The patch of target covered by this binder is built from helices, short stretches of strand and the loops between them. It offers greasy methionine, isoleucine and leucine side chains, along with histidines and several charged groups. The target is a DUF2293 domain-containing protein from an unclassified Gemmatimonadota bacterium, possibly just one domain of it, and the binder is a 63-residue miniprotein. All structures and verdicts here come from prediction, and none from an experiment.

The target sequence: MSAALGFRVKSGWAAAVLLTGPKTAPRVVDSRIVELSDAKVPHSRQPYHAGMGTAQTNRHIVDRLVRGIERFSRLSLAALVAEHRAEHQLRAAGVVVSSLIDPATIASPHMRAHASEGRLFRAVTASGLERCGLAAAVVLERDVYDRLARKLRRAPATVKAQVAALGDGVGRWRAEQKVAAAAAWLVLSGG

The starting binder: DREEIEREVRELQDEAARQIDAGNPAAARLAAERYARLAEDPVDDDDIIERGFDLLQRLQELQ

The predicted pose of the binder on its target:
């Protein structure tokens, strides 16, 4: 049976939802948090920060943390995909992010550090999935429901309610899980 | 204090969003400059930060 993954990427982690068909009425097979950085490594969720409110200026420290994140996220995503491929045919995943802002356009070093982390974790998520042979489709959070509504030929309010209802019986079902599910549904529907 | 700063930042982000939707990008940029200045103190609310970048991207798209 066809299935699709959806992710909502945050700094150092992602909400990951697996949906299976039919595409008119999918159901949640799995919903979990995927770690994209090694919790045992200090500062691994914020490699561009030296502390709260402070950008890291030591390029050697940043490069080391980023290389570790690239390796850790690759292994974490490979394990997730391998687990689900035991029972499901996976070809694509939706990857939801809050923005695609270029950090170079941000003057504040502290805010630029945040934007750099957003870019990094989006990139390692998409790359990790593509290394597993999945087509990774990046979608802005502000767009995901409208795109899904157009694909399903349903009203956006109806789609939002349907995505919320997918979480019946699933433990944590908050904004991150909902948009991850919406992206999985979009991919499941050819999206 | 931090909670008051974060509330004021959210109010200015709401104003920027309203001005974008109304087709007033100059007014939106003014609101964005004000909240960005307030947020230069450590703001640890992930939703504020993400929304700020989304709004900035929308403003860049209007240029």
């Amino acid at each position: 049976m066809s299935a699709a993954l959806g992710f909502r990427v945050k700094s150092g982690w992602a909400a990951a939802v697996l949906l299976t068909g039919p595409k008119t009425a999918p159901r949640v097979v799995d919903s979990r948090i995927v770690e994209l950085s090694d919790a045992k490594v200090p500062h691994s969720r914020q490699p561009y920060h030296a502390g709260m409110g402070t950008a890291q200026t030591n390029r050697h420290i940043v490069d080391r943390l980023v290389r570790g994140i690239e390796r850790f996220s690759r292994l974490s995503l490979a394990a997730l995909v391998a687990e689900h491929r035991a029972e499901h045919q996976l070809r694509a995943a939706g990857v939801v992010v809050s923005s695609l802002i270029d950090p170079a356009t941000i003057a504040s070093p502290h805010m630029r550090a945040h934007a750099s982390e957003g870019r990094l974790f989006r990139a390692v998520t998409a790359s990790g999935l593509e290394r597993c042979g999945l087509a990774a489709a990046v979608v802005l959070e502000r767009d995901v429901y409208d795109r899904l509504a157009r694909k399903l030929r349903r009203a956006p309010a109806t789609v939002k309610a349907q995505v919320a209802a997918l979480g019946d019986g699933v433990g944590r079902w908050r904004a991150e899980q909902k948009v991850a599910a919406a992206a999985a549904w979009l991919v499941l529907s050819g999206g | 204090d931090r909670e008051e700063i974060e509330r004021e930042v959210r109010e200015l982000q709401d104003e920027a969003a309203r001005q974008i939707d109304a087709g007033n990008p100059a007014a939106a940029r003014l609101a964005a400059e004000r909240y960005a200045r307030l947020a230069e103190d450590p703001v640890d609310d992930d939703d504020i930060i993400e929304r700020g970048f989304d709004l900035l991207q929308r403003l860049q798209e209007l240029q």

In the starting model, the binder's third helix makes most of the contacts. Its Ile49, Phe53 and Leu56 rest on a largely nonpolar patch formed by the target's Ile101, Ile106, Met111, His114 and Ala115. Around this center, the binder's Asp46 and Glu50 pair with the target's Lys10, Glu50 also reaches Arg8, and Asp54 and Glu61 pair with Arg142. Each mutant is built on the running best and compared with it.

The first mutant changes Ile49 to Met and Phe53 to Leu, and the calculation favors it. Both sit in the third helix. Met49 keeps the isoleucine's contacts with the target's Met111 and His114 and extends to His110. The smaller Leu53 gives up the target's Ile106 but holds on to Ile101, Met111, His114 and Ala115. The binder's Tyr35 and Leu56 also settle against Met111, and the backbone of its Ala39 hydrogen-bonds to His110. A flexible methionine and a less bulky neighbor may let the binder sit closer, though neither can take the credit alone. This becomes the running best.

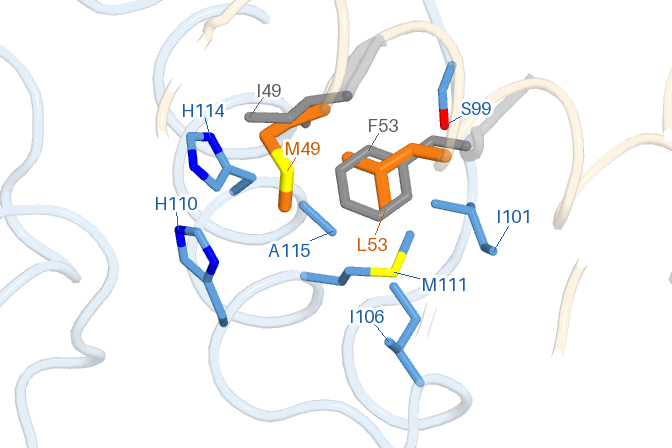
Ile49 to Met and Phe53 to Leu near the target's Ile101, His110, Met111 and His114, with old side chains in gray, new ones in orange and target residues in blue. Only one of the repeated predictions is pictured each time, with dashes for its possible hydrogen bonds; some don't hold up in repeat predictions, and the text doesn't count them.

Farther along that helix, Gln57 to Glu with Glu61 to Ala is predicted to be harmless, with no real gain. Glu57 keeps the glutamine's hydrogen bond to the backbone of the target's Leu100 and adds a salt bridge to Arg142. Ala61 loses the salt bridge that Glu61 made to the same arginine. One charge pair is traded for another, and the running best stays.

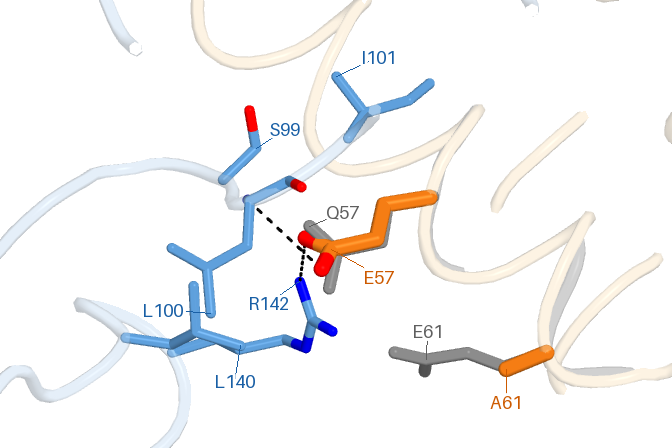
Gln57 to Glu and Glu61 to Ala, with the target's Leu100, Ile101 and Arg142.

Asp41 to Glu together with Arg58 to Ile is strongly disfavored by the calculation. Position 41, in the loop before the third helix, has no lasting target contact as either acid. Ile58 lies against the target's Arg142 as Arg58 did, and removes a pairing of like charges, which might seem an advantage. Meanwhile, the binder's loop region rearranges: Ala39 and Glu40 lose hydrogen bonds to the target's His110 and Ser108, while Asp44 gains others. That shift may contribute, but the contacts do not clearly explain so large a drop. The pair is dropped.

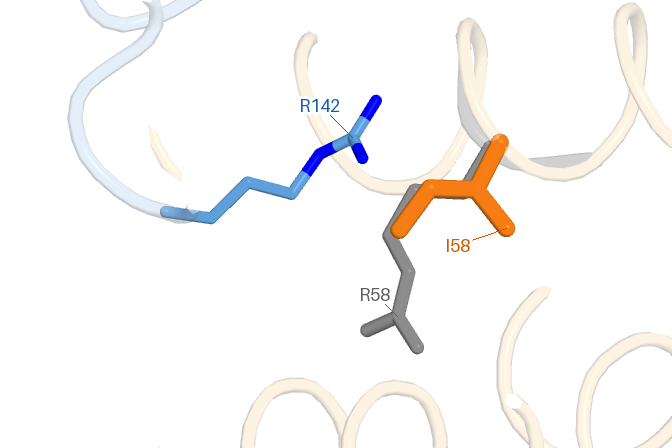
Arg58 to Ile beside the target's Arg142.

Changing Ala32 to Val in the second helix and Pro42 to Arg in the loop is predicted to be helpful. Neither new side chain makes steady contact with the target, and the old proline only grazed its Met52. Elsewhere, the binder's Leu56 moves from the target's Met111 to Ile106, Gln57 gains contact with Ile101, and Tyr35 and Glu40 each lose some packing. The benefit is presumably indirect, perhaps from freeing the loop of a rigid proline or from altered packing within the binder. Both replacements are carried forward.

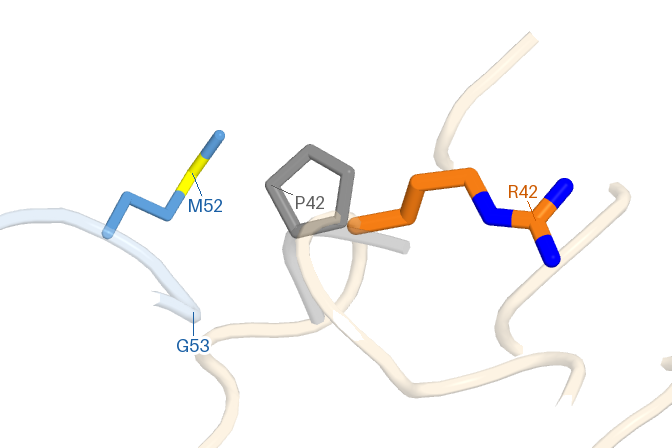
Pro42 to Arg near the target's Met52 and Gly53.

The calculation disfavors Arg2 to Lys, in the binder's first helix. Neither residue touches the target, and the charge is unchanged. The binder's Gln57 does lose its packing and backbone hydrogen bond with the target's Ile101, but nothing in the contacts explains how so distant a replacement would cause that. Arg2 stays.

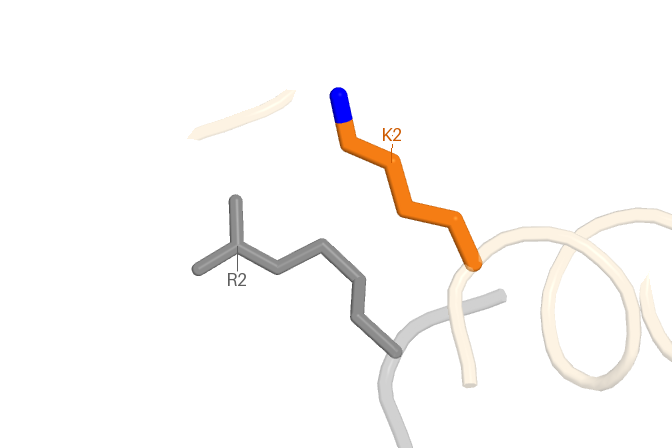
Arg2 to Lys, with the old binder laid onto the new pose and no target residue close enough to draw.

Leu53 to Ile combined with Arg58 to Gln comes out as harmless, about level with the running best. Ile53 no longer reaches the target's Ile101 but still covers Met111, His114 and Ala115, so another nonpolar side chain of the same size appears to serve. Gln58 stays against the target's Arg142 without the like charge. This suggests that position 58 does not require arginine, and that the repulsion costs little. Neither replacement is kept.

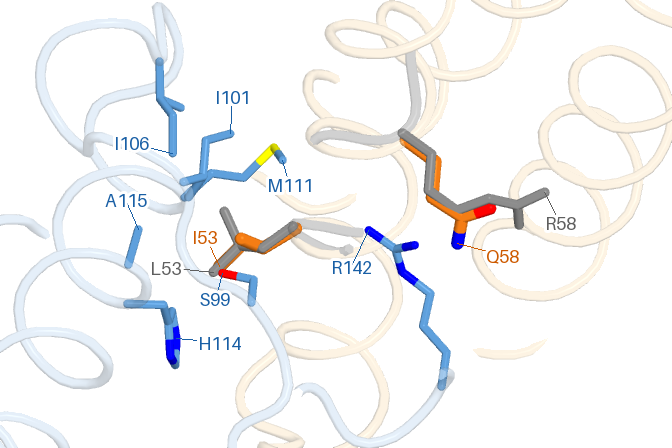
Leu53 to Ile and Arg58 to Gln, with the target's Ile101, Met111, His114, Ala115 and Arg142.

Replacing Leu53 with Ser and Leu56 with Phe is predicted to be harmful. Ser53 loses all four of the leucine's packing partners and makes only a backbone hydrogen bond to the target's Ser99. Phe56 keeps the target's Ile101 and Ile106 and adds Met111, while the binder's Gln57 loses its bond to the Ile101 backbone. The likeliest reading is that a small polar residue leaves the nonpolar patch underfilled and a larger neighbor does not make up for it. The running best is unchanged.

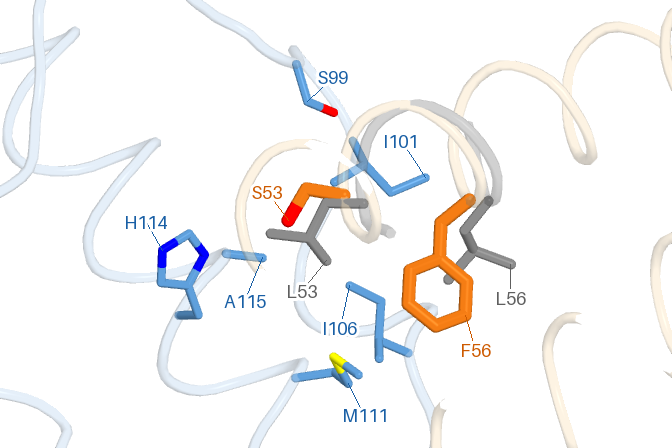
Leu53 to Ser and Leu56 to Phe among the target's Ser99, Ile101, Ile106 and Met111.

Val43 to Ala with Leu53 to Arg is disfavored by the calculation. Loop position 43 only brushes the target's His110 before and after. Arg53 still lies against His114 and Ala115 and makes a backbone hydrogen bond to Ser99, but it loses Ile101 and Met111. The binder's Gln57 also lets go of Ile101. A charged group is probably a poor match for this greasy spot, although the alanine may share the blame. The mutant is set aside.

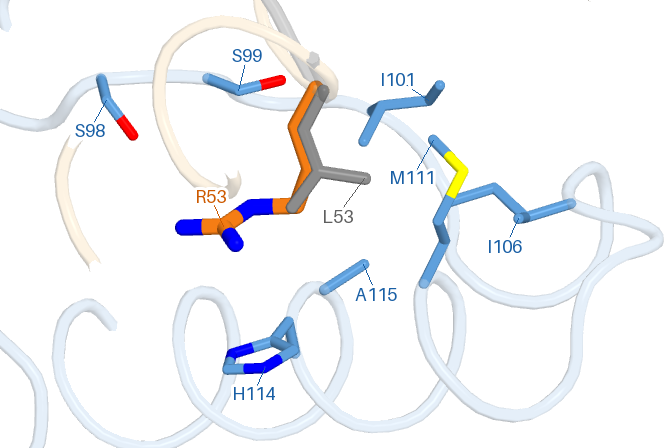
Leu53 to Arg, with the target's Ser99, Ile101, Met111, His114 and Ala115.

Back in the loop, Glu40 to Met on its own is predicted to be harmful. The glutamate hydrogen-bonds to the target's Ser108, whereas the methionine leans against His110. Nonpolar contact at this edge of the interface seems a poor exchange for a polar side chain, and Glu40 is retained.

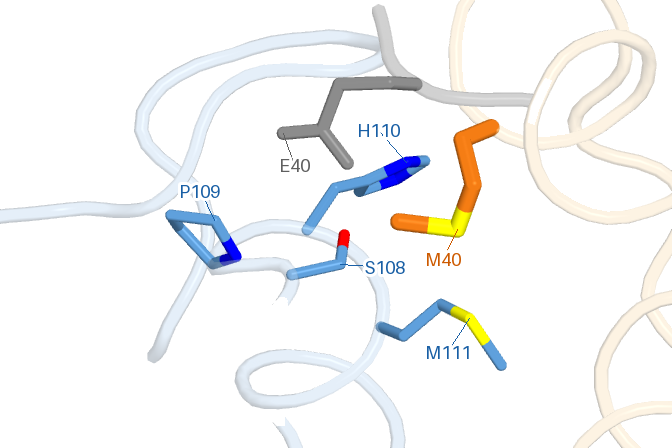
Glu40 to Met beside the target's Ser108, Pro109 and His110.

At the same position, Glu40 to Gln is predicted to be harmless. Gln40 also gives up the bond to the target's Ser108, making only glancing contact with it and with Gly53, Pro109 and His110. The binder's Asp41 gains a hydrogen bond to the target's Thr54, and Tyr35 and Leu56 return to Met111. The Ser108 bond therefore looks dispensable, and polarity may be what separates glutamate and glutamine from methionine. With no clear gain, the running best stands.

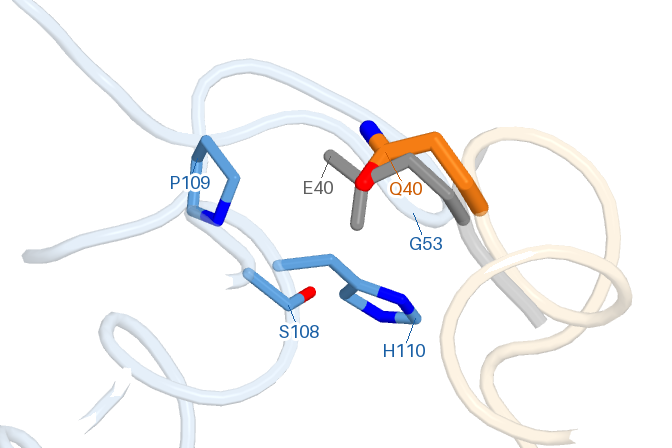
Glu40 to Gln near the target's Gly53, Ser108 and His110.

Next door, Asp41 to Gly is favored by the calculation. The aspartate only skims the target's Gly53, Thr54 and His110, while the glycine forms a hydrogen bond with Gly53, backbone to backbone. The binder's Ala36 and Leu56 gain contact with the target's Met111, although Met49 loses it and Glu40 releases Ser108. Glycine can adopt backbone angles that other residues resist, which plausibly lets the two loops meet. This is the new running best.

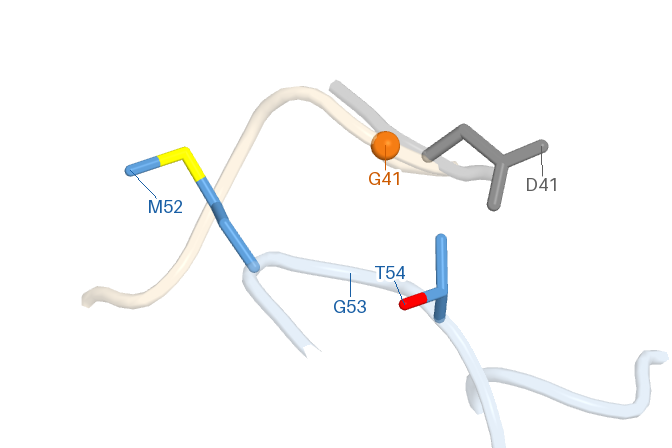
Asp41 to Gly beside the target's Met52, Gly53 and Thr54.

Met49 to Tyr with Gln60 to Met, both in the third helix, is predicted to be harmful. Tyr49 adds the target's Met111 to the methionine's contacts with His110 and His114. Met60 touches Ile101 and Thr105 but cannot keep the glutamine's hydrogen bond to Thr105. The binder's Gly41 loses its backbone bond, and Ala36 and Leu56 come off Met111. The bulky ring may prop the binder away, or the lost Thr105 bond may matter, and this mutant cannot separate the two. Both are discarded.

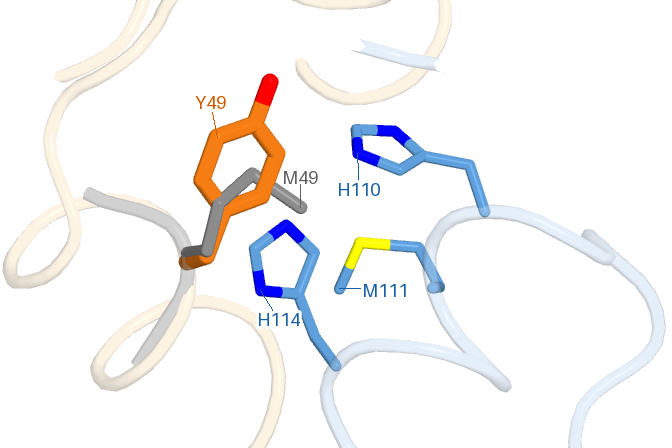
Met49 to Tyr against the target's His110, Met111 and His114.

Arg29 to Gln, in the second helix, is predicted to be harmless. Neither side chain has a steady partner on the target, so the interface seems indifferent to this charge. Arg29 remains.

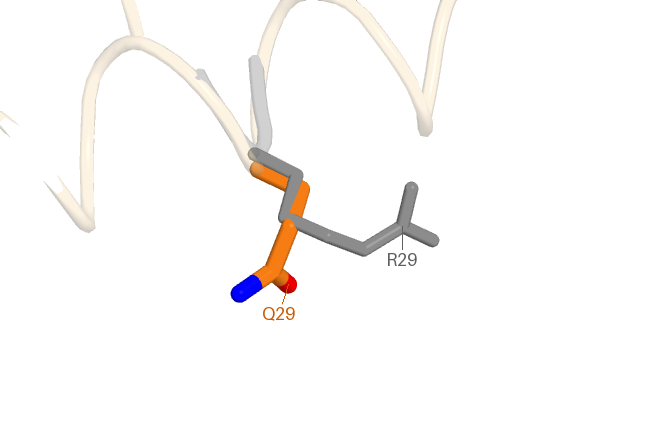
Arg29 to Gln, with no target residue near enough to show.

The calculation strongly disfavors Gly52 to Met in the third helix. Both residues make only slight contact with the target's Met111, so the added bulk buys no packing, and the binder's Ala36 loses its own contact with that methionine. There may be no room for a large side chain here without disturbing the binder's helices, though the contacts alone do not show this. Gly52 is kept.

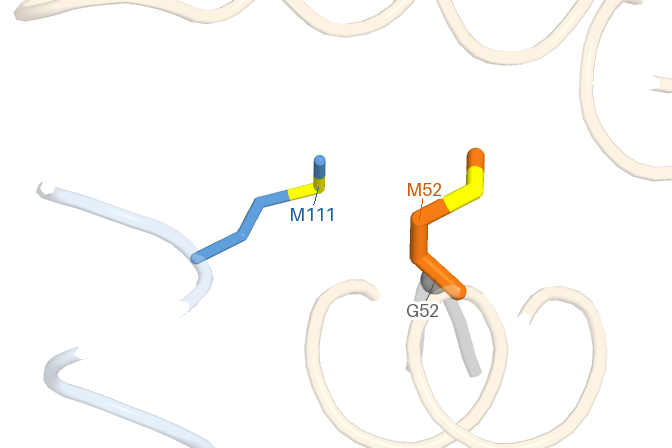
Gly52 to Met near the target's Met111.

Gln57 to Glu, this time alone, is predicted to be harmless but no better. Glu57 preserves the packing and backbone hydrogen bonds with the target's Leu100 and Ile101, and adds contact with Ser99 and a salt bridge to Arg142. That arginine already pairs with the binder's Asp54 and Glu61, so a third acid may have little to add. The running best holds.

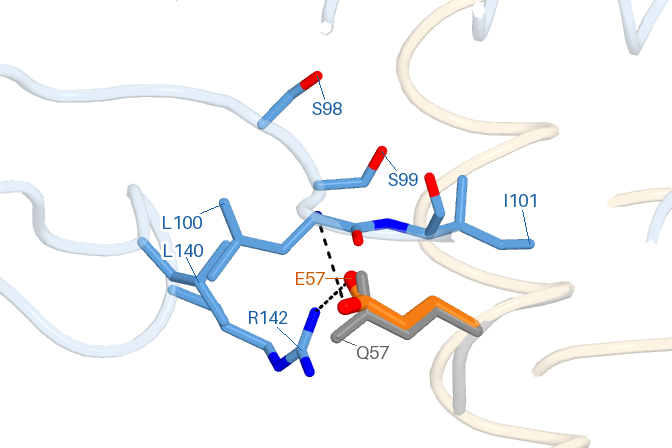
Gln57 to Glu with the target's Ser99, Leu100, Ile101 and Arg142.

The best design overall carries Ala32 to Val, Asp41 to Gly, Pro42 to Arg, Ile49 to Met and Phe53 to Leu. The calculation strongly favors it over the start and is confident in its modelled interface.

Its sequence: DREEIEREVRELQDEAARQIDAGNPAAARLAVERYARLAEGRVDDDDIMERGLDLLQRLQELQ

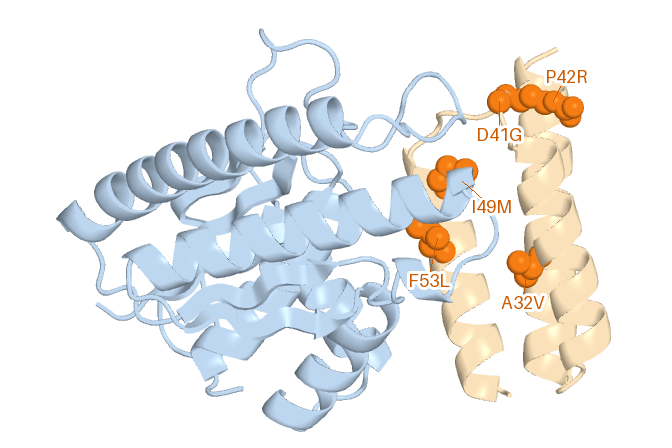
The final complex, with the target in pale blue, the binder in pale orange and side chains that differ from the start as orange spheres.

For this target, the predictions favor a helix that lays medium-sized nonpolar side chains across Ile101, Ile106, His110, Met111, His114 and Ala115. In the binder, that means methionine at 49, leucine or isoleucine at 53 and leucine at 56. Around them, the favored design keeps acids at 47 and 50 for the target's Lys10 and Arg8, and at 54 and 61 for Arg142. Glutamine or glutamate at 57 meets the backbone of the target's Leu100 and Ile101, and Gln60 bonds to Thr105. In the binder's loop, the predictions prefer a polar residue at 40 and glycine at 41, which lies against the target's Gly53.

They argue most clearly against a large side chain at 52 and methionine at 40. With less certainty, because these came in pairs, they also discourage serine or arginine at 53, tyrosine at 49 with methionine at 60, and glutamate at 41 with isoleucine at 58. Close fit over the nonpolar patch and the neighboring loop appears to count for more than an extra salt bridge.